Side-chain swaps in a nanobody against a bacterial DUF1554 domain-containing protein

The target is a bacterial DUF1554 domain-containing protein: MKQHIFLLAAMAALGVVSSDRGQSIGAEGAQASPAMSFFVTSTGSKTANLGGLRGADKVCRDLASAVGLGNKTWRAYLSAERDPDNGNKPTDARSRIGTGPWSNAKGVVVAKDLDELHARKGDADVFLDERGQRVPGQWPDSPKPTVHDILTGSTADGRVMAGKTCNDWTSEASDQQAQVGHSDGLGPGGDPSGRYAIWNSSHENGSCADTAPRGGAGRIYCFAAK

The starting nanobody, numbered sequentially along its chain, is: QVQLVESGGGLVQAGGSLRLSCAASGLVFSLFGVGWFRQAPGKEREFVAAIYDHGFTKYADSVKGRFTISRDNSKNTQYLQMNSLKPEDTAVYYCAASTGDEDLTAERVDYWGQGTQVTVSS

Folding the sequences together gives this model.
Amino acid sequence: MKQHIFLLAAMAALGVVSSDRGQSIGAEGAQASPAMSFFVTSTGSKTANLGGLRGADKVCRDLASAVGLGNKTWRAYLSAERDPDNGNKPTDARSRIGTGPWSNAKGVVVAKDLDELHARKGDADVFLDERGQRVPGQWPDSPKPTVHDILTGSTADGRVMAGKTCNDWTSEASDQQAQVGHSDGLGPGGDPSGRYAIWNSSHENGSCADTAPRGGAGRIYCFAAK
Amino acid sequence: QVQLVESGGGLVQAGGSLRLSCAASGLVFSLFGVGWFRQAPGKEREFVAAIYDHGFTKYADSVKGRFTISRDNSKNTQYLQMNSLKPEDTAVYYCAASTGDEDLTAERVDYWGQGTQVTVSS
Repeated sequence: MKQHIFLLAAMAALGVVSSDRGQSIGAEGAQASPAMSFFVTSTGSKTANLGGLRGADKVCRDLASAVGLGNKTWRAYLSAERDPDNGNKPTDARSRIGTGPWSNAKGVVVAKDLDELHARKGDADVFLDERGQRVPGQWPDSPKPTVHDILTGSTADGRVMAGKTCNDWTSEASDQQAQVGHSDGLGPGGDPSGRYAIWNSSHENGSCADTAPRGGAGRIYCFAAK
Repeated sequence: QVQLVESGGGLVQAGGSLRLSCAASGLVFSLFGVGWFRQAPGKEREFVAAIYDHGFTKYADSVKGRFTISRDNSKNTQYLQMNSLKPEDTAVYYCAASTGDEDLTAERVDYWGQGTQVTVSS
């Protein structure tokens, strides 16, 4: 019945708050390190209509909040050609995300700064979702379907790629398209161009109406700017 | 509904040439990894050649230098030019496409054609 009267009072007073070193956090389905400042979203969108940069940032915030990190300033890594919050001028994805360092859900450093971030390749064990899971891709024994195509609208150095932002993330049109990168840095082997290794700018997705056919799910990258 | 339709198979003497074609409907070849596999009687289906969205090509070692894959995006058609044919090239040849942007392997092919017989006589 209520040995809990003692437990409730003692739990409030006795250090029931003494940390269970990461196990209670892990047991509740969140494996995010408190240092997490980067993730690939675990959810996606059928179309590239994310509700613009603001809608995409809200997705980042909501997912981070679900793992206890909503107090950071989360930004989607997306470029836009006419950003309403930048006087309808272009906004480069790299300008939205702060200066680093950034760590994934397991506390592994993704990059120390913007230069290192834009020089590195994709990696299935580094570009994790907010719950510490690998994004389904071309790595061994990956679940199907492949969803390693991540929307960016950006060049490899994180700048706006004109005509590849699905009308600044508001389009559901089949004759428009987005630039995507490969979160795991994988694709057909032996390609001398190296394009499939580029986490933020591998190729276009072919359609704003359906993010799936070329190996995506309308997922985005989220970075804590602060 | 995706359809892949092969043509151009047949009987040819060793040293000869054939050109296989595969026309697609319901799928835009220029956006995918597409290619060819083959299967001889009693053997597993094996990779022959692939062409990817930006024009990068791959070949099985056994056909490298003799076969050339190409694509005509205006006709949504891919081709396999097979030169210097050998009796060991005898097989049913299958057009293949993958909707994932991945290596074209038998496990990752999403769409197969019906196959076209190539027979190389000695």

All structures and outcomes here are computed predictions, not laboratory measurements.

The first candidate carries D103W in CDR3, and the modelled interface deteriorates. The original aspartate rests against target P188 and hydrogen-bonds to the backbone of G189, whereas the tryptophan variant cannot be placed with confidence. A bulky ring is probably a poor substitute for a small hydrogen-bond acceptor beside this loop.

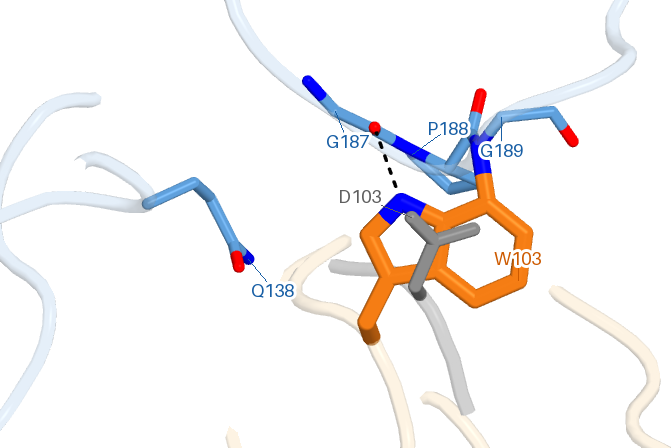
D103W with target Q138, G187, P188 and G189; the old side chain is gray, the new one orange and the target residues blue. These views use one predicted model apiece and draw its polar contacts as dashes; the text follows the consensus of the predictions, so the two can differ.

With F56Y in CDR2, the design ranks worse. The phenylalanine lies along the target loop from G189 to P192, and adding a hydroxyl leaves no reliable binding geometry. The site may lack room or a partner for that polar group.

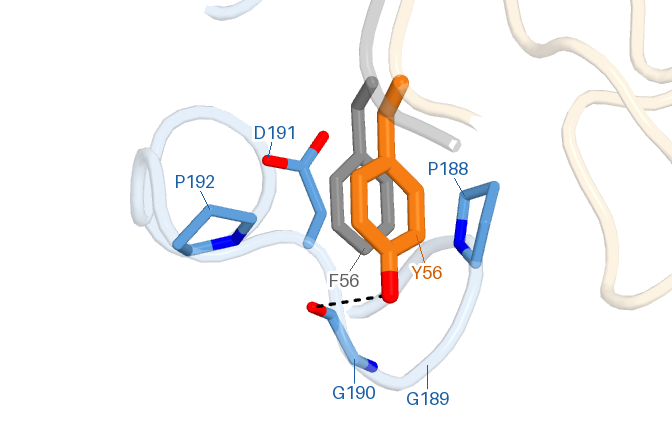
F56Y with the target loop from P188 to P192.

The CDR3 swap T99F is expected to give a weaker binder. The threonine's backbone hydrogen-bonds to that of target R214, while the variant's placement is uncertain. A rigid aromatic side chain may fit poorly where the chains run so close.

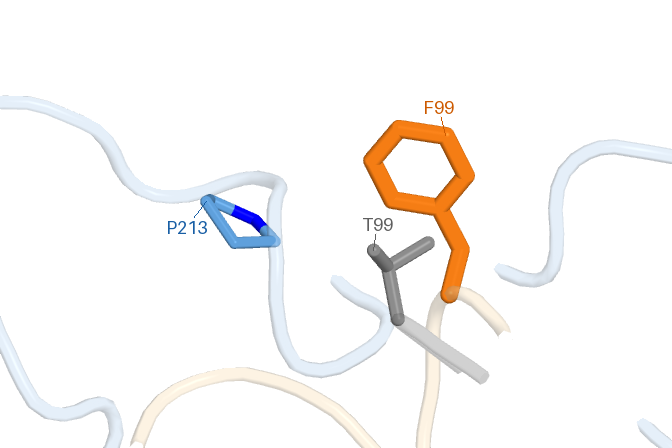
T99F with target P213.

F29S, in CDR1, ranks far better and becomes the incumbent, the design on which further swaps are made. The phenylalanine has no stable contact with the target, but the serine hydrogen-bonds through its backbone to target R214. Binder F32 leaves target P213 to settle against P188, Y196 and H203, although binder D53 loses its salt bridge to target R214 and binder H54 its hydrogen bond to target D191. The smaller residue plausibly helps by letting CDR1 sit differently.

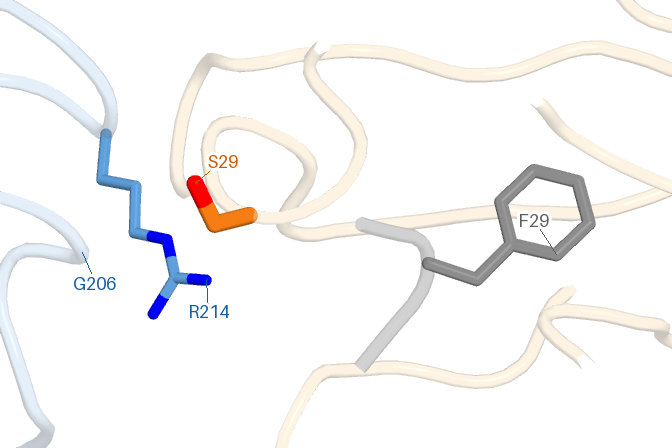
F29S with target G206 and R214, the old binder laid onto the new pose.

The next candidate combines T99Q and D103E, and the modelled interface improves, so both are carried forward. Q99 gives up the backbone bond to target R214 and only grazes it and P213. The longer E103 keeps the hydrogen bond to the target's G189 backbone but no longer rests on P188. Elsewhere, binder H54 gains hydrogen bonds to target D191 and Y196, and binder D101 stops packing against target R214. Neither swap can be credited alone.

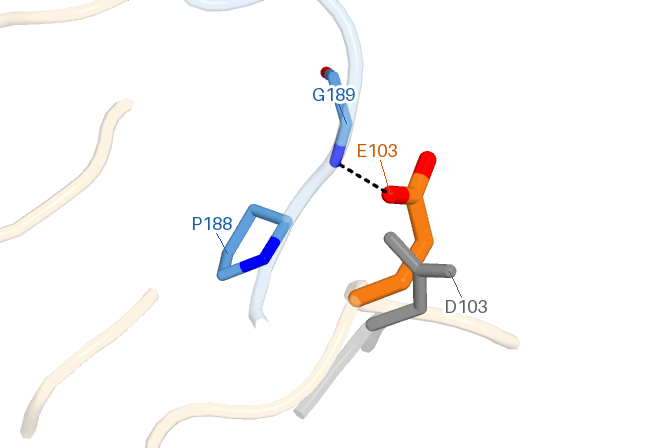
D103E with target P188 and G189.

When L31D and D101N are made together, the modelled interaction gets weaker. At binder position 31, a backbone hydrogen bond to target R214 gives way to a salt bridge and to packing against P213 and R214. Binder D101, despite the nearby negative charge of target D149, hydrogen-bonds to target Q138, H148, H182 and H203 and to the R214 backbone; N101 bonds only to Y196. Binder S29 and F32 also lose contacts. The new salt bridge may not repay the loss of this polar network, though the effects of the swaps cannot be separated.

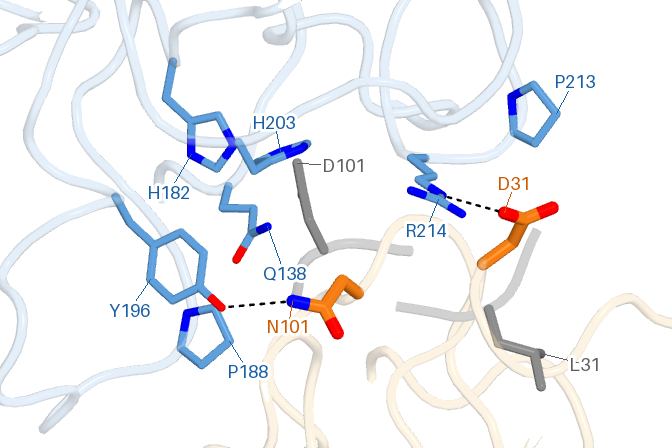
L31D and D101N with target residues including Q138, H182, Y196, H203 and R214.

Y52R in CDR2 ranks far worse. The tyrosine lies against target P188, and the arginine variant has no dependable pose. Aromatic rings stack well on proline, and a flexible, charged chain probably cannot supply the same surface.

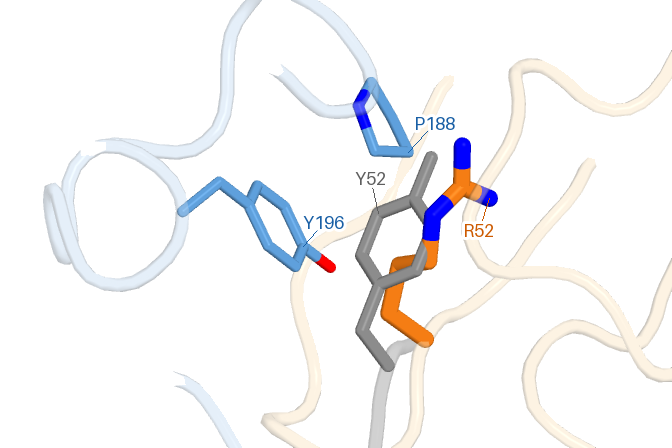
Y52R with target P188 and Y196.

With D101P, the modelled interface deteriorates sharply, and no convincing arrangement replaces the aspartate's network. Proline has neither a carboxylate for the target histidines nor a backbone NH, and it may also distort CDR3.

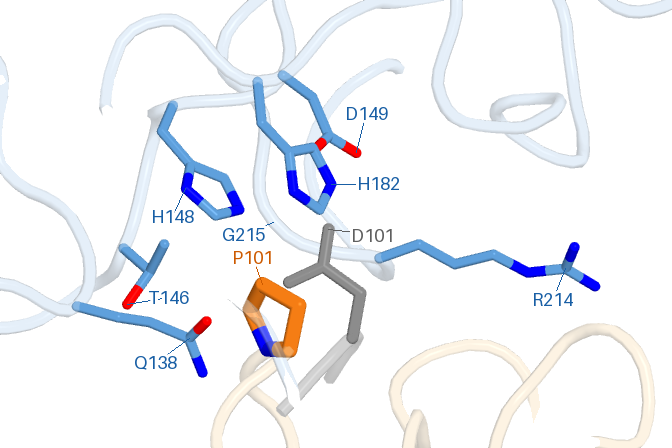
D101P with target residues including Q138, H148, D149, H182 and R214.

D101L is expected to make a much weaker binder. Leucine touches target H203 and R214 but forms none of the aspartate's hydrogen bonds. Binder G100 gains a backbone bond to target P213, while binder S29 and L31 lose theirs to target R214. Nonpolar contact seems a poor exchange in this histidine-rich site.

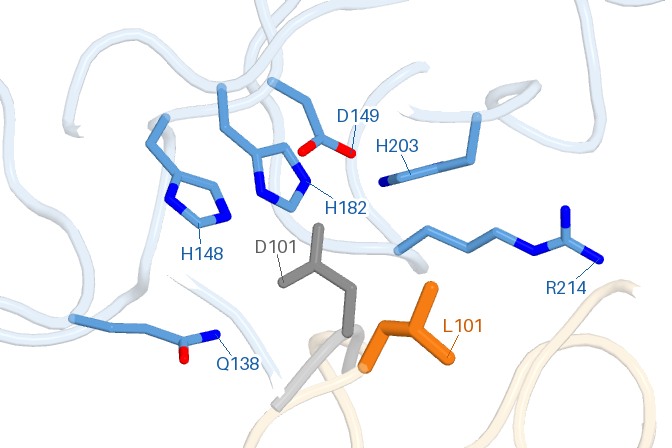
D101L with target Q138, H148, D149, H182, H203 and R214.

The CDR2 swap H54F makes the modelled interaction far weaker. Histidine hydrogen-bonds to target D191 and Y196 and leans on R195 and Y196, whereas phenylalanine simply lies against R195 and H203. Binder D53 also trades its hydrogen bond to target Y196 for a salt bridge with R214. The cost may come from a larger, nonpolar ring rearranging this part of CDR2, and need not reflect the histidine's own lost bonds.

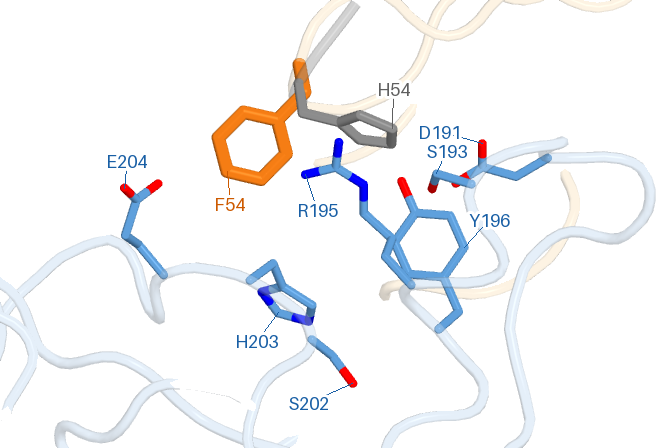
H54F with target residues including D191, R195, Y196 and H203.

Q99L leaves the ranking about the same, and the incumbent keeps its glutamine. Leucine turns a glancing contact into packing against target P213, and binder S30 gains a backbone bond to target R214. Meanwhile, binder H54 loses its contacts with target D191 and Y196. These changes may offset each other, or may each matter little.

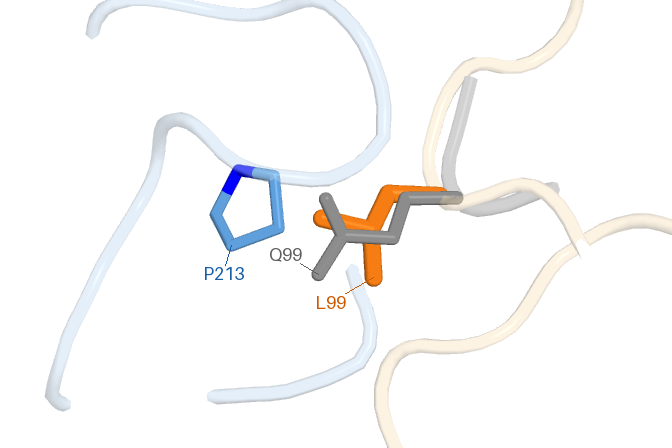
Q99L with target P213.

The candidate bearing D101Y ranks worse. Tyrosine keeps the backbone bond to target R214 and rests against H203 and R214, but loses the hydrogen bonds to Q138 and the histidines. Binder L31 and F32 shed contacts too, although binder D53 gains a salt bridge with target R195. The retained backbone bond may explain why the setback is smaller than with leucine or proline.

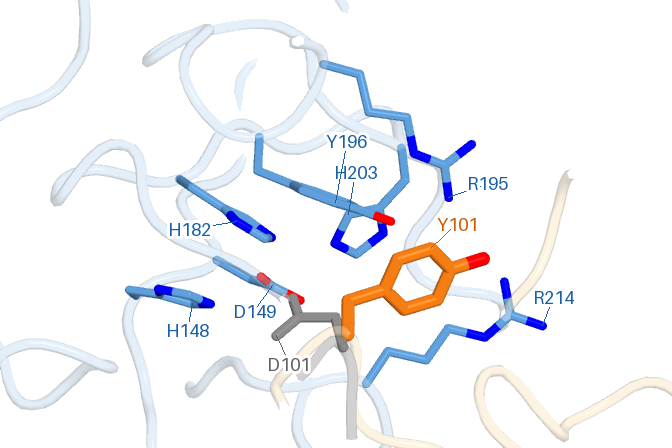
D101Y with target residues including H148, H182, H203 and R214.

Under Y52G, the modelled interface deteriorates greatly. Glycine removes the ring that meets target P188, and the binder can no longer be positioned reliably. Together with the arginine result, this suggests that the ring itself matters.

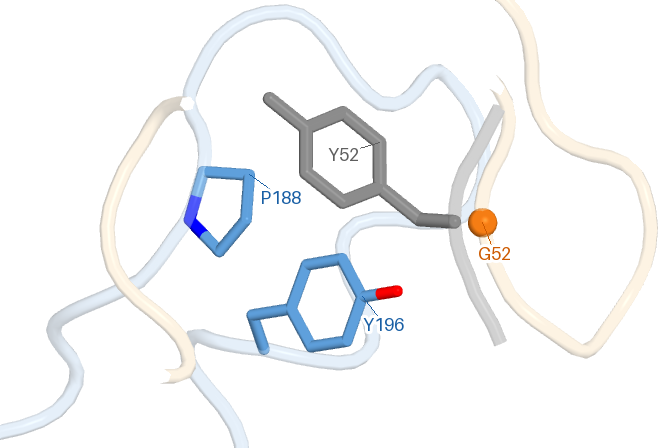
Y52G with target P188 and Y196, the variant laid onto the earlier design's pose.

Pairing S29V with G100D is expected to yield a far weaker binder. In the incumbent, the S29 backbone bonds to target R214, and G100 just brushes P213 and R214; the variant has no trustworthy pose. Branched valine could disturb CDR1, or aspartate could crowd a spot suited to glycine, but neither can be singled out.

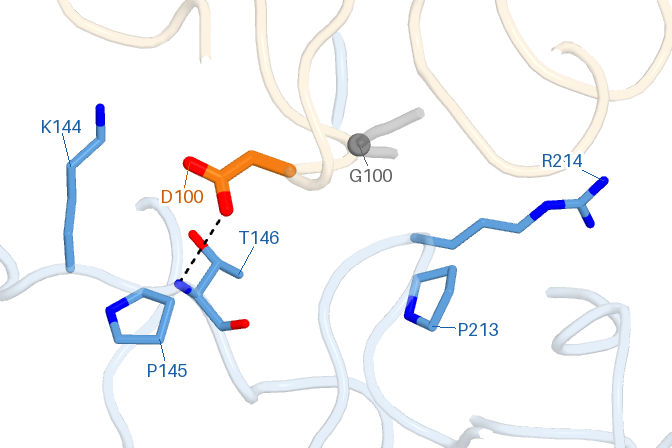
G100D with target K144, P145, T146, P213 and R214.

The CDR3 swap E103Y ranks far worse than the incumbent. The glutamate hydrogen-bonds to the backbone of target G189, whereas it is unclear how the tyrosine variant would sit on the target. As with tryptophan at this position, a large aromatic ring seems to suit the edge of the target loop less well than an acidic side chain.

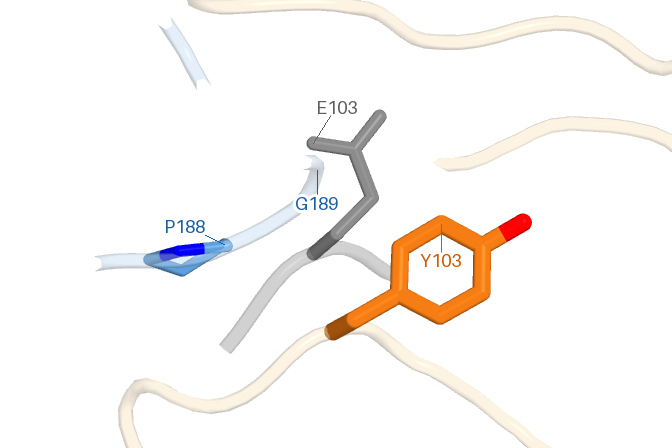
E103Y with target P188 and G189.

With G33S in CDR1, the modelled interaction gets stronger, and this candidate becomes the incumbent. Neither glycine nor serine makes lasting contact with the target. Binder D101 regains its packing against target R214, while binder H54 lets go of target D191 and Y196, so those histidine bonds appear dispensable. The contacts do not clearly explain the gain, though serine may steady the loop next to binder F32.

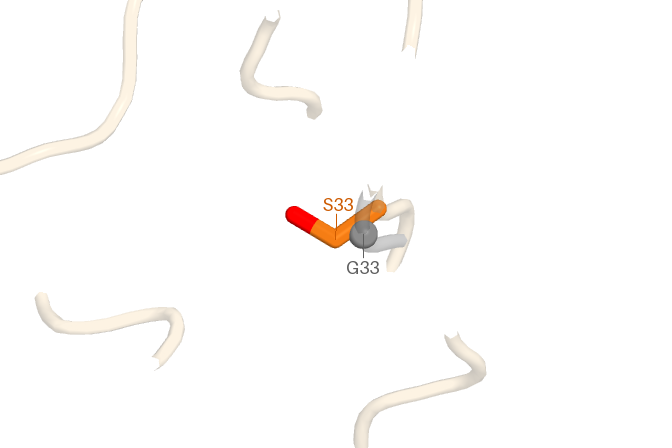
G33S, with no target residue close enough to be drawn.

L31I ranks about level with the incumbent and is not kept. Both residues hydrogen-bond to target R214 through the backbone, which probably makes the change in side-chain branching unimportant.

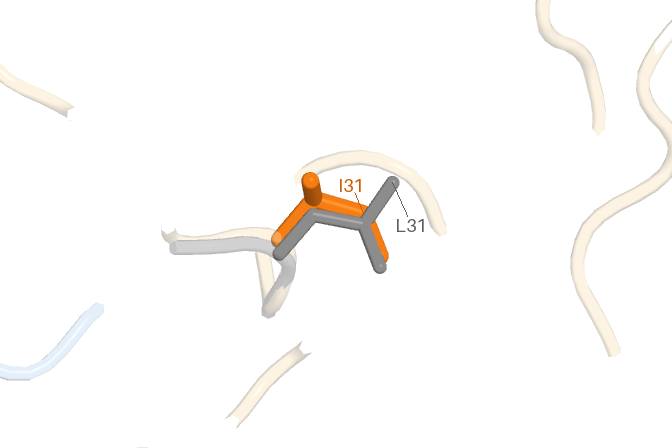
L31I, with no target residue near enough to appear.

The best design overall carries F29S, G33S, T99Q and D103E. It ranks far better than the start and has a confidently predicted interface.

Its sequence is: QVQLVESGGGLVQAGGSLRLSCAASGLVSSLFSVGWFRQAPGKEREFVAAIYDHGFTKYADSVKGRFTISRDNSKNTQYLQMNSLKPEDTAVYYCAASQGDEELTAERVDYWGQGTQVTVSS

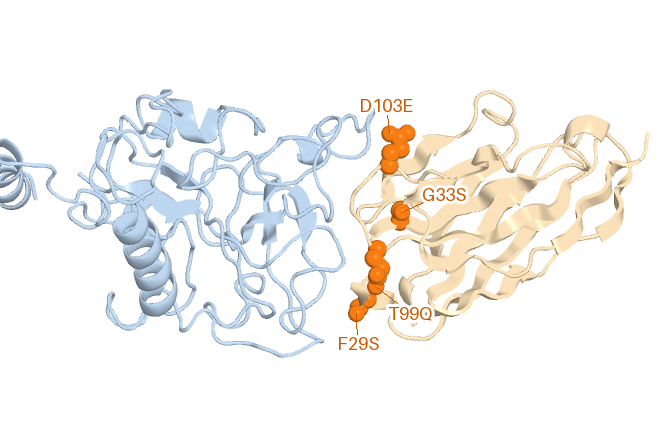
The final complex, with the target pale blue, the binder pale orange and the side chains that differ from the start as orange spheres.

The predictions favor a binder that engages the target's histidine-rich site, its P188 to P192 loop and R214 together. Binder position 101 is best served by aspartate, which bonds to target Q138, H148, H182 and H203; proline, leucine and tyrosine all fare worse, as does asparagine in combination with L31D. Along the target loop, the predictions favor the binder's aromatic Y52 and F56, and an acidic residue at 103 to meet the G189 backbone. Binder F32 lies against target P188, Y196, H203 and R214, though it is never varied, and histidine is preferred to phenylalanine at binder position 54, beside target R195.

In CDR1, serine is favored at 29 and 33, probably for its effect on loop shape, with the backbones of 29 and 31 holding target R214. Binder position 31 accepts leucine or isoleucine, and 99 accepts glutamine or leucine. The predictions argue against aromatic residues at 99 or 103, an added hydroxyl at 56, removal of the ring at 52, and trading the polar network at 101 for nonpolar contact.